# Editing an antibody Fv against a ribonuclease P protein

The target was the ribonuclease P protein component from Bacteroidota.

Target sequence: MRETLPKSEILRSKNTIDLLFKSGTALEEKPIKLLYLLFENTTGIEVGFTVPKKCFKKAHQRNLLRRRMKESFRKNKKHILPHLLSKNIQLKIFFIYTSSQTTDYKTIEHKIIVLLQRLIKVV

Starting Fv, with heavy (HC) and light (LC) chains each numbered sequentially: VH: QVQLQQSDAELVKPGASVKISCKASGYTFTNYGLHWAKQKPEQGLEWIGYINLATDEIKYNEKFKGKATLTADKSSSTAYMQLNSLTSEDSAVYFCKRLVGGHWGQGTTLTVSS VL: DIQMTQSPASLSVSVGETVTITCRASENIKKRLAWYQQKQGKSPQLLVYAASLLADGVPSRFSGSGSGTQYSLKINSLQSEDFGSYYCQHNYNFPLTFGGGTRLEIK

This is the structural model for those sequences.
């Protein structure tokens, strides 16, 4: 399984992002929240990441945490992608940082792994 | 646990319409689409169509366009299939199903009197 | 539309025998195939998805195989509770057509 995050896996559609925040199903492992939508008869994953300005005023802090979440997902998506292929489903997901305190890479990666494991069990 | 509870059996006259309901419980209703299938005695299963409850997109088997209309009420977690201009060929058991996970309603028997 | 041709249409077998049921798709469906079991008067139940993966709680005497256009469901050491009807369905593209079914009866 490749550990890249190609353009096709980056969630860019404003309409889809709005729908995720309006109607997406939530899973949470503080300090990270996951929203997802499931689509049938297609497969793959599209992912977005956000760190809200209300949690961190400085852009470099938001970019650091966003990068940590993105890298954690890139390294660990191999755990969910075969499941999506076998069920012929696509997920569109969004990771949201929900704390005002920074968190190291190791902890972020652990929480994302747990979220992906929980996601596998429910889809 | 995931349950799909369908409305009771129907006995109707030719030319009438019927609306079959499918109430979902045990999961987030808009997280998965709902599919509908027809089963005549001794003839197996036909896929009718699908509604995506997150996007409201509907897909029909071409054979059932004009015959079936799929709708949903998200506030009650209930999907509906309306069948129009009924004939004896519409007599069957109709199922709703959640494709992901392979969950089926109990079936609704429709009998169209000749 | 993709046509699913399922065979045999019916089969009489004894408990303990091994049974193979086949589905042929009119075009490559890339293992997007499910097998369902339906007992008399009941709703279908998922046995196999993605051609070869067993659904939760399904006994290991069931197995699915195949690729491209040719798929099989095998039941080893048939049990009395395995009698009923079996259907394949592809989920490669719309419409999601079913095979014609196989009735498995006690000899």
């Amino acid at each position: 399984m490749r550990e890249t995050l190609p353009k096709s896996e980056i969630l860019r559609s404003k309409n889809t992002i709005d729908l995720l925040f309006k109607s997406g199903t939530a899973l949470e492992e503080k300090p990270i929240k996951l929203l997802y939508l499931l689509f049938e008869n297609t497969t793959g994953i599209e992912v977005g990441f956000t760190v809200p300005k209300k949690c961190f005023k400085k852009a470099h802090q938001r970019n650091l945490l966003r990068r940590r979440m993105k890298e954690s997902f890139r390294k660990n998506k191999k755990h969910i992608l075969p499941h999506l292929l076998s069920k012929n489903i696509q997920l569109k997901i969004f990771f949201i940082y929900t704390s005002s305190q920074t968190t190291d890479y190791k902890t972020i990666e652990h929480k994302i792994i747990v979220l992906l494991q929980r996601l596998i069990k429910v889809v | 646990q995931v349950q799909l509870q369908q409305s009771d059996a129907e006995l109707v006259k030719p030319g009438a319409s019927v609306k079959i309901s499918c109430k979902a419980s045990g999961y987030t209703f808009t997280n998965y689409g709902l599919h509908w299938a027809k089963q005549k005695p001794e003839q197996g299963l036909e896929w009718i169509g699908y509604i995506n409850l997150a996007t409201d997109e509907i897909k029909y088997n071409e054979k059932f366009k004009g015959k079936a209309t799929l709708t949903a009420d998200k506030s009650s977690s209930t999907a509906y299939m309306q069948l129009n201009s009924l004939t004896s060929e519409d007599s069957a058991v109709y199922f709703c199903k959640r494709l992901v996970g392979g969950h089926w309603g109990q079936g609704t028997t429709l009998t169209v009197s000749s | 539309d993709i046509q699913m041709t399922q065979s045999p249409a019916s089969l009489s077998v004894s408990v303990g025998e091994t049974v193979t049921i086949t589905c042929r798709a009119s075009e490559n469906i890339k293992k997007r195939l499910a097998w369902y079991q339906q007992k008399q008067g009941k709703s279908p139940q998922l046995l196999v998805y993605a051609a070869s993966l067993l659904a939760d709680g399904v006994p290991s005497r069931f197995s699915g195989s195949g690729s491209g256009t040719q798929y099989s469901l095998k039941i080893n050491s048939l049990q009395s509770e395995d009698f009923g009807s079996y259907y394949c369905q592809h989920n490669y593209n719309f419409p999601l057509t079913f095979g014609g079914g196989t009735r498995l009866e006690i000899k």

All structures and binding changes were computed rather than measured, reflecting how a prediction model judged each variant's interface.

## Candidate 1: LC A50Q

LC A50Q, in CDR-L2, lowered computed binding. Glutamine rested against target S86 as alanine had, but neighboring LC Y49 lost contact with target K87, suggesting that the longer side chain disturbed the local fit. The starting Fv remained the working design.

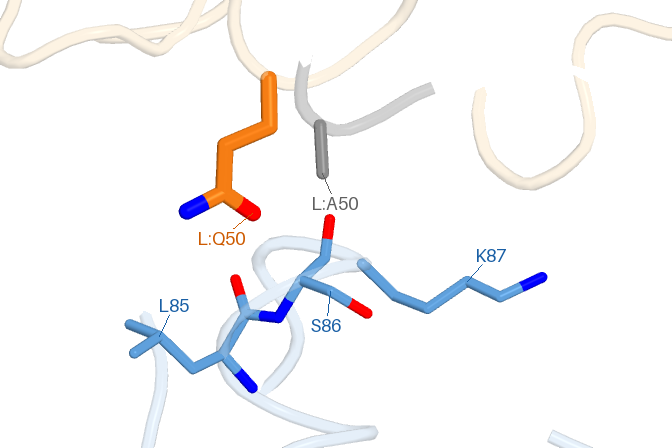
LC A50Q is shown with the old side chain gray, the new one orange, and target L85, S86 and K87 blue. These views use one predicted model apiece and draw its polar contacts as dashes; some don't hold up in repeat predictions, and the text doesn't count them.

## Candidate 2: HC Y32A + LC N91S

With HC Y32A + LC N91S, the Fv was expected to be a far weaker binder, and both edits were dropped. In CDR-H1, HC Y32 had touched target L38 and hydrogen-bonded to the target V122 backbone. In CDR-L3, the LC N91 backbone had bonded to target N41 and N88. The model could not place the edited Fv reliably, leaving no new contacts to interpret.

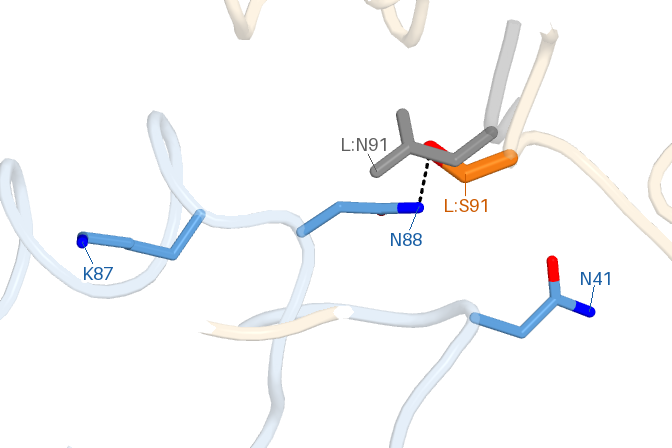
LC N91S is shown with target N41, K87 and N88.

## Candidate 3: LC N91S + LC F94S

The CDR-L3 pair LC N91S + LC F94S left computed binding about level and was not kept. LC S91 retained the backbone bond to target N41 but not to N88, while LC S94 lost phenylalanine's contact with target N41. Tolerance of LC N91S here suggested that HC Y32A had been the main liability in the previous candidate.

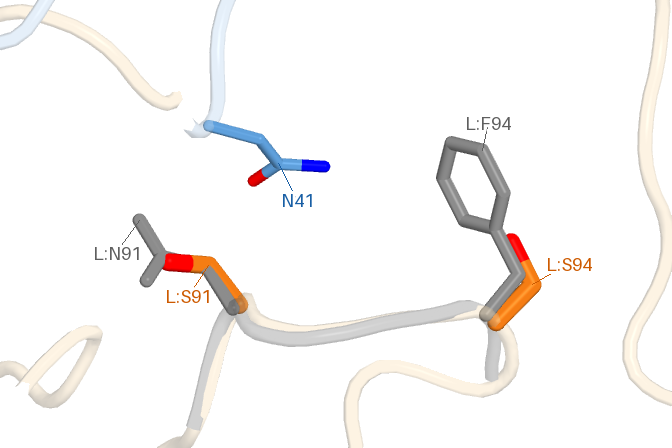
LC N91S + LC F94S appear near target N41, with the old binder superimposed on the new pose.

## Candidate 4: LC Y49F

By the model, the framework edit LC Y49F made binding about as likely as before. The ring, now lacking its hydroxyl, reached target S86 and N88 as well as K87, but LC R32 lost its packing against target N88. Gains and losses may have canceled, and tyrosine stayed.

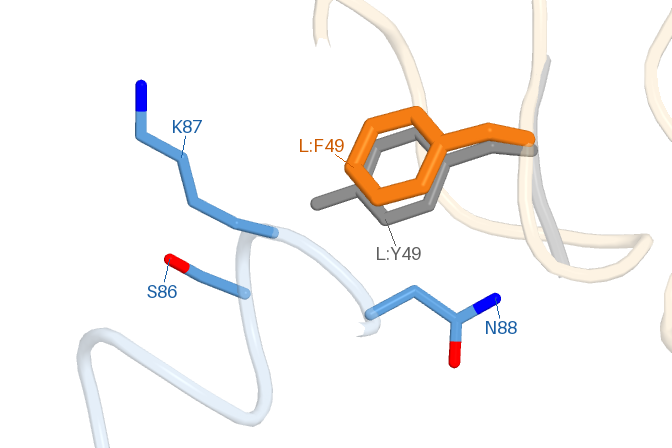
LC Y49F appears with target S86, K87 and N88, with the old binder superimposed on the new pose.

## Candidate 5: HC T28G

Computed binding was essentially unchanged by HC T28G in CDR-H1. Threonine had only grazed target T25, so there was probably little to lose. Glycine made no lasting contact, and HC N31 lost its hydrogen bond to target Y36 without evident cost. The edit was set aside.

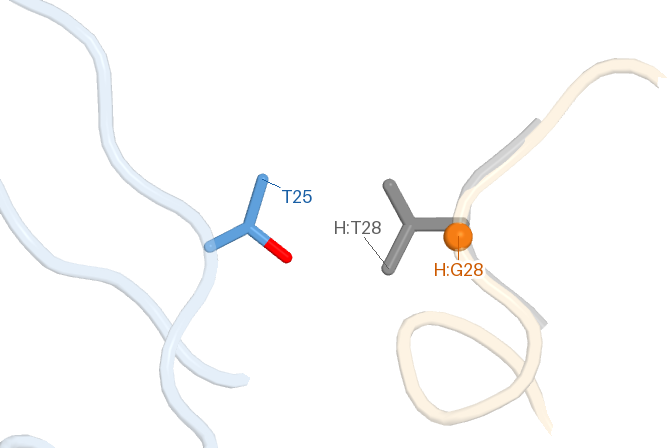
HC T28G is shown beside target T25.

## Candidate 6: HC Y32F

HC Y32F raised computed binding and entered the working design. Removing the hydroxyl gave up the hydrogen bond to the target V122 backbone, but the ring kept target L38 and added V123. These nonpolar neighbors plausibly suited a ring with no polar group to strip of water.

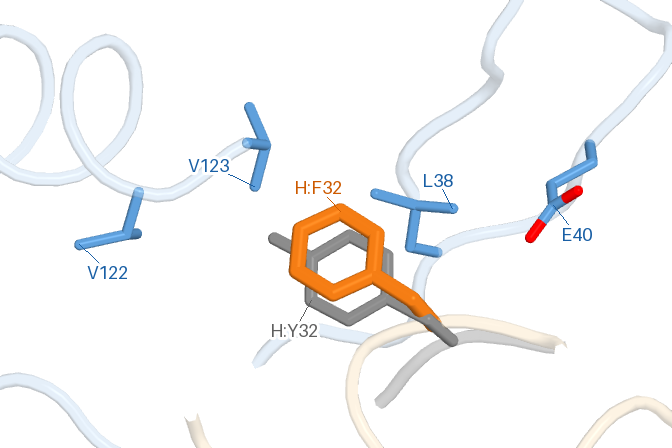
HC Y32F is shown among target L38, E40, V122 and V123.

## Candidate 7: HC F32M + HC G33T

HC F32M + HC G33T made binding far less likely, by the model, and was discarded. HC F32 had lain against target L38 and V123, and the HC G33 backbone had bonded to target E40. No dependable pose emerged afterward. Losing the ring or crowding the space beside glycine could each have contributed.

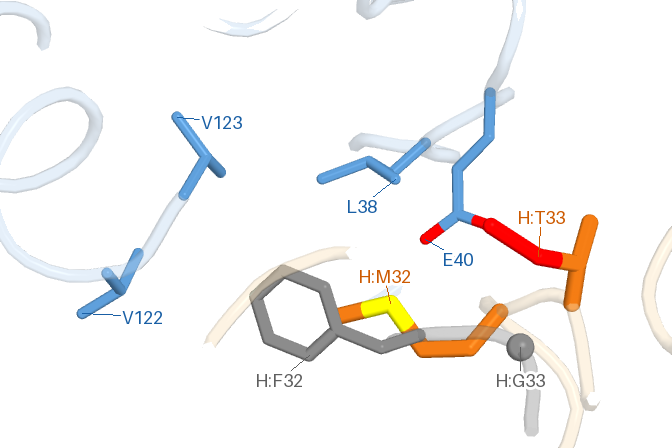
HC F32M + HC G33T appear with target L38, E40, V122 and V123.

## Candidate 8: LC R32K + LC L96R

The Fv carrying LC R32K + LC L96R was expected to be a stronger binder and became the working design. In CDR-L1, lysine preserved arginine's hydrogen bond and packing with target N88. In CDR-L3, LC L96 had scarcely reached target N41, whereas LC R96 bonded to the target E40 backbone. HC V100 also gained target I89. The long new hydrogen-bond donor offered a plausible explanation, although neither edit was tested alone.

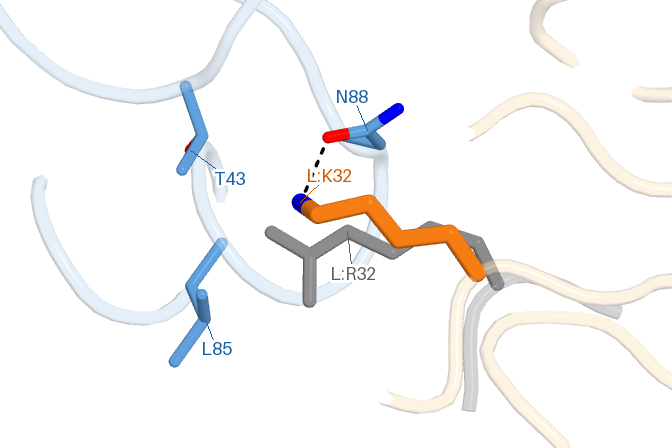
LC R32K is shown with target T43, L85 and N88.

## Candidate 9: HC N31T

Computed binding went up with HC N31T in CDR-H1, and the edit was carried forward. Threonine kept the hydrogen bond to target T25 and the packing against target Y36, but lacked asparagine's bond to that tyrosine. The contacts did not explain the gain, though a compact, branched side chain may have suited this strand surface.

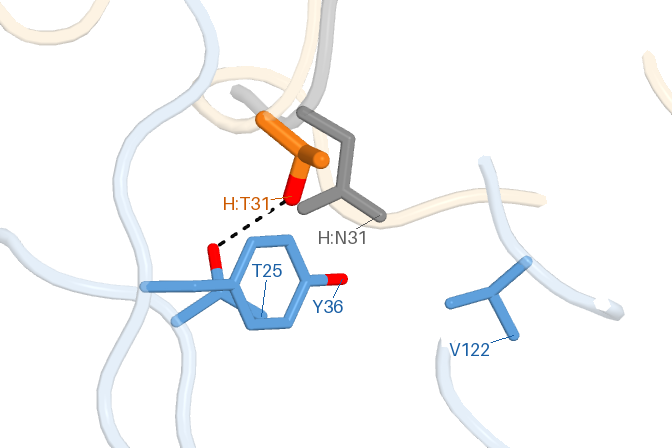
HC N31T is shown near target T25, Y36 and V122.

## Candidate 10: HC T31L + LC Y49S

HC T31L + LC Y49S was expected to give a weaker binder and was not adopted. Leucine still touched target Y36 but could not hydrogen-bond to target T25. The small LC S49 lost tyrosine's contact with target K87. Either loss could have mattered.

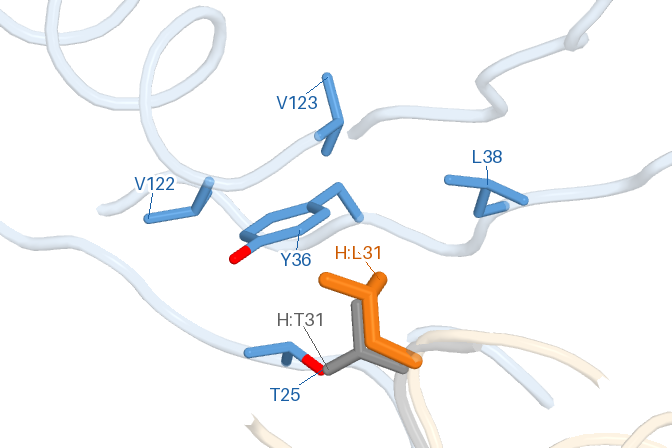
HC T31L appears with target T25, Y36, L38, V122 and V123.

## Candidate 11: HC Y50D + LC K32H

After HC Y50D + LC K32H, computed binding fell sharply, so the working design stood. In CDR-H2, a ring lying against target E40 became a negative charge beside that glutamate, and the HC G33 backbone lost its bond to it. LC H32 still touched target N88 but lacked the bond that lysine had by then formed with the target L85 backbone. Charge repulsion was a likely contributor, though its share was not isolated.

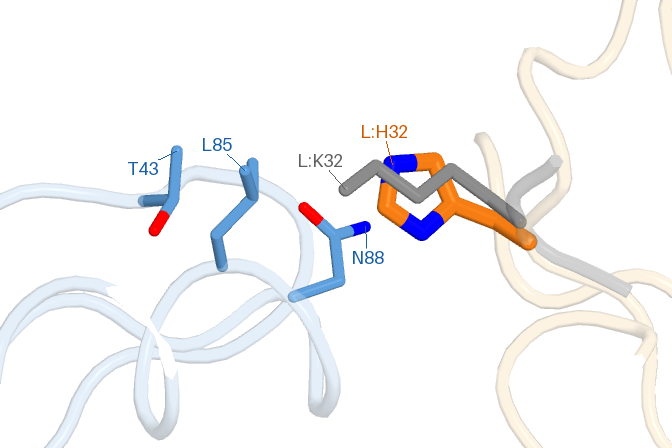
LC K32H is shown with target T43, L85 and N88.

## Candidate 12: HC F32L + LC R96K

The model rated the Fv with HC F32L + LC R96K less likely to bind, and neither edit was kept. Leucine held target L38 but no longer reached V123, while lysine preserved the bond to the target E40 backbone. New hydrogen bonds from LC N91 and LC Y92 to target K87 and N88, respectively, apparently did not compensate.

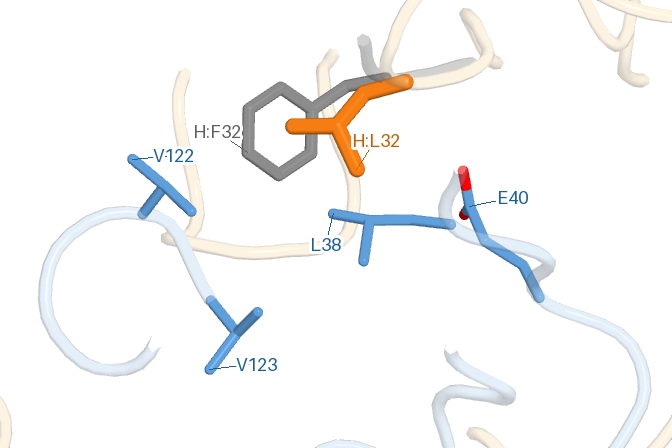
HC F32L is shown among target L38, E40, V122 and V123.

## Candidate 13: HC F32L

On its own, HC F32L sent computed binding far down, and phenylalanine stayed. Contact with target V123 was again lost, and now HC T31 also let go of target T25 and Y36. The ring therefore seemed to help seat CDR-H1. The milder decline of the previous candidate hinted that LC R96K had cushioned this edit.

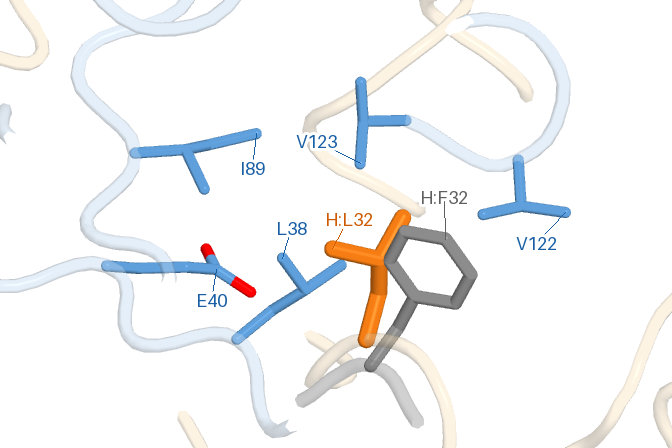
HC F32L appears with target L38, E40, I89, V122 and V123.

## Candidate 14: LC N91D + LC F94W

LC N91D + LC F94W made binding more likely, by the model, and both edits joined the working design. Aspartate kept the backbone bond to target N88 and added a side-chain hydrogen bond and packing there. Where phenylalanine had simply touched target N41, tryptophan hydrogen-bonded to it and lay against target E40. A carboxylate acceptor and an indole donor both plausibly suited these loop asparagines, but their contributions were not separated.

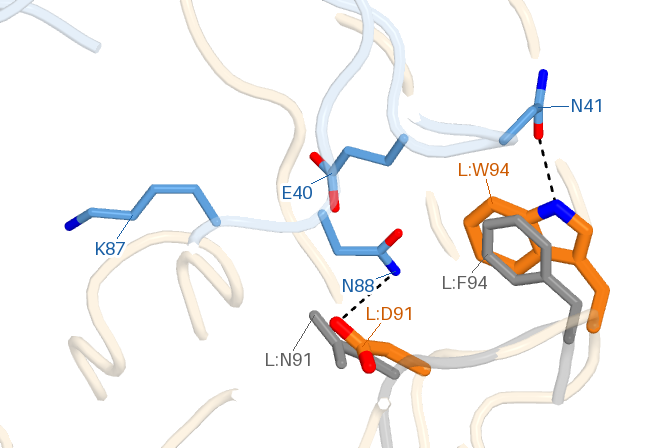
LC N91D + LC F94W are shown with target E40, N41, K87 and N88.

## Candidate 15: HC V100R

Computed binding went down with HC V100R in CDR-H3, so valine was retained. Valine had nestled against target E40 and I89. Arginine instead touched target V123 and brought its positive charge near target K87, probably incurring repulsion. LC D91 also lost its side-chain bond to target N88.

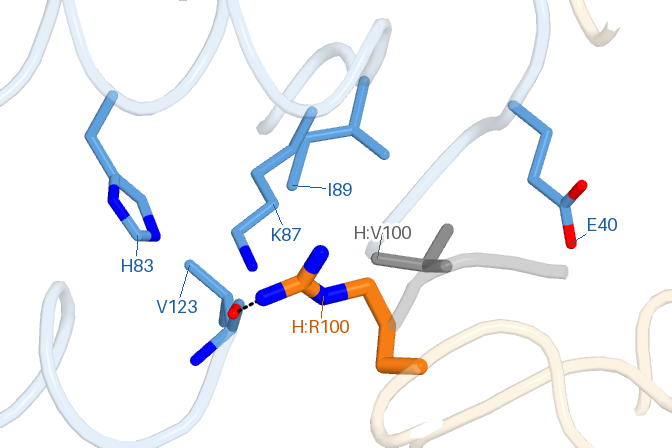
HC V100R appears with target E40, H83, K87, I89 and V123.

## Candidate 16: HC T28H + HC F32G

HC T28H + HC F32G was expected to yield a much weaker binder and was rejected. Histidine gained a hydrogen bond and packing with target T25, but glycine only brushed target L38 and lost V123. HC V100 also shifted off target E40 and I89. The result fitted the earlier evidence for a ring at HC position 32, although the glycine edit was not isolated.

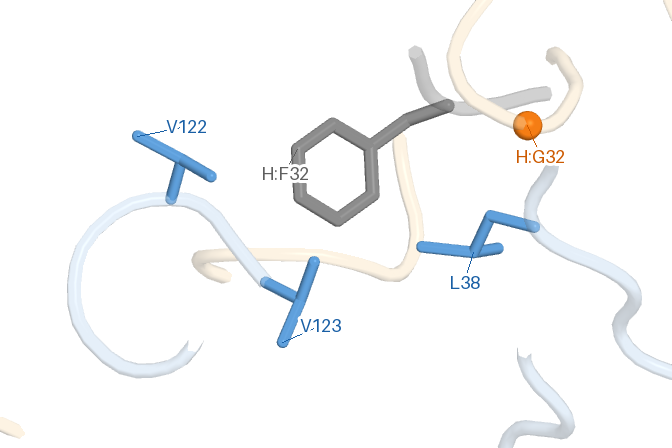
HC F32G is shown near target L38, V122 and V123.

## Candidate 17: LC K32Q

With LC K32Q, the model found binding less likely, and lysine was kept. Glutamine still touched target N88 but did not hydrogen-bond to it, and LC D91 lost its side-chain bond and packing there too. Lysine's positive charge may have helped position that aspartate.

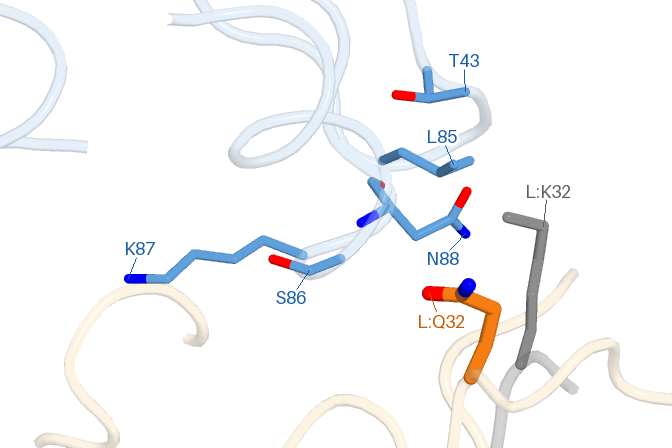
LC K32Q appears with target T43, L85, S86, K87 and N88.

## The final design

Candidate 14 was the best overall and was expected to be a far stronger binder than the starting Fv. It carried HC N31T + HC Y32F + LC R32K + LC N91D + LC F94W + LC L96R, and its interface was predicted with confidence.

Final sequence: VH: QVQLQQSDAELVKPGASVKISCKASGYTFTTFGLHWAKQKPEQGLEWIGYINLATDEIKYNEKFKGKATLTADKSSSTAYMQLNSLTSEDSAVYFCKRLVGGHWGQGTTLTVSS VL: DIQMTQSPASLSVSVGETVTITCRASENIKKKLAWYQQKQGKSPQLLVYAASLLADGVPSRFSGSGSGTQYSLKINSLQSEDFGSYYCQHDYNWPRTFGGGTRLEIK

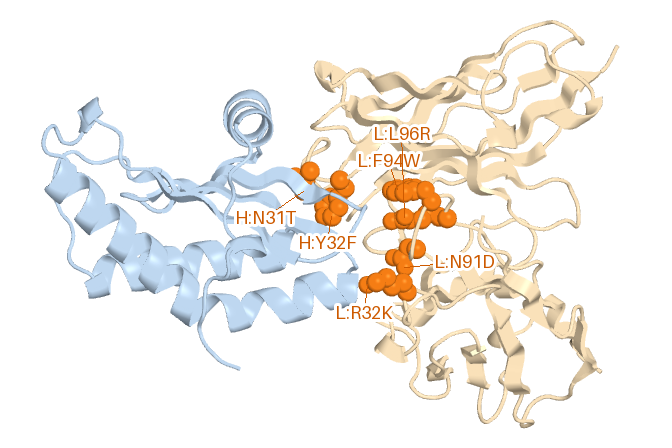
The whole final complex is shown with the target pale blue, the binder pale orange, and side chains that differ from the start as orange spheres.

## What this target wanted from a binder

The predictions most clearly favored an aromatic ring at HC position 32, with phenylalanine preferred to tyrosine against target L38 and V123. Beside it, they favored the small, polar HC T31, bonded to target T25 and resting on Y36.

Target E40 was a hub in the model. It was hydrogen-bonded by HC G33, HC H35 and LC R96, and flanked by HC Y50, HC V100 and LC W94, which also bonded to target N41. Target N88 formed a second polar anchor, held by the oppositely charged LC K32 and LC D91. The light-chain gains came in pairs, so the predictions supported LC K32 with LC R96, and LC D91 with LC W94.

The predictions disfavored every candidate lacking the ring at HC position 32, as well as those that replaced LC K32 with glutamine or histidine. They also went against candidates that put like charges together, with aspartate at HC position 50 near target E40 or arginine at HC position 100 near target K87. Beside target S86, they favored the small LC A50 over glutamine.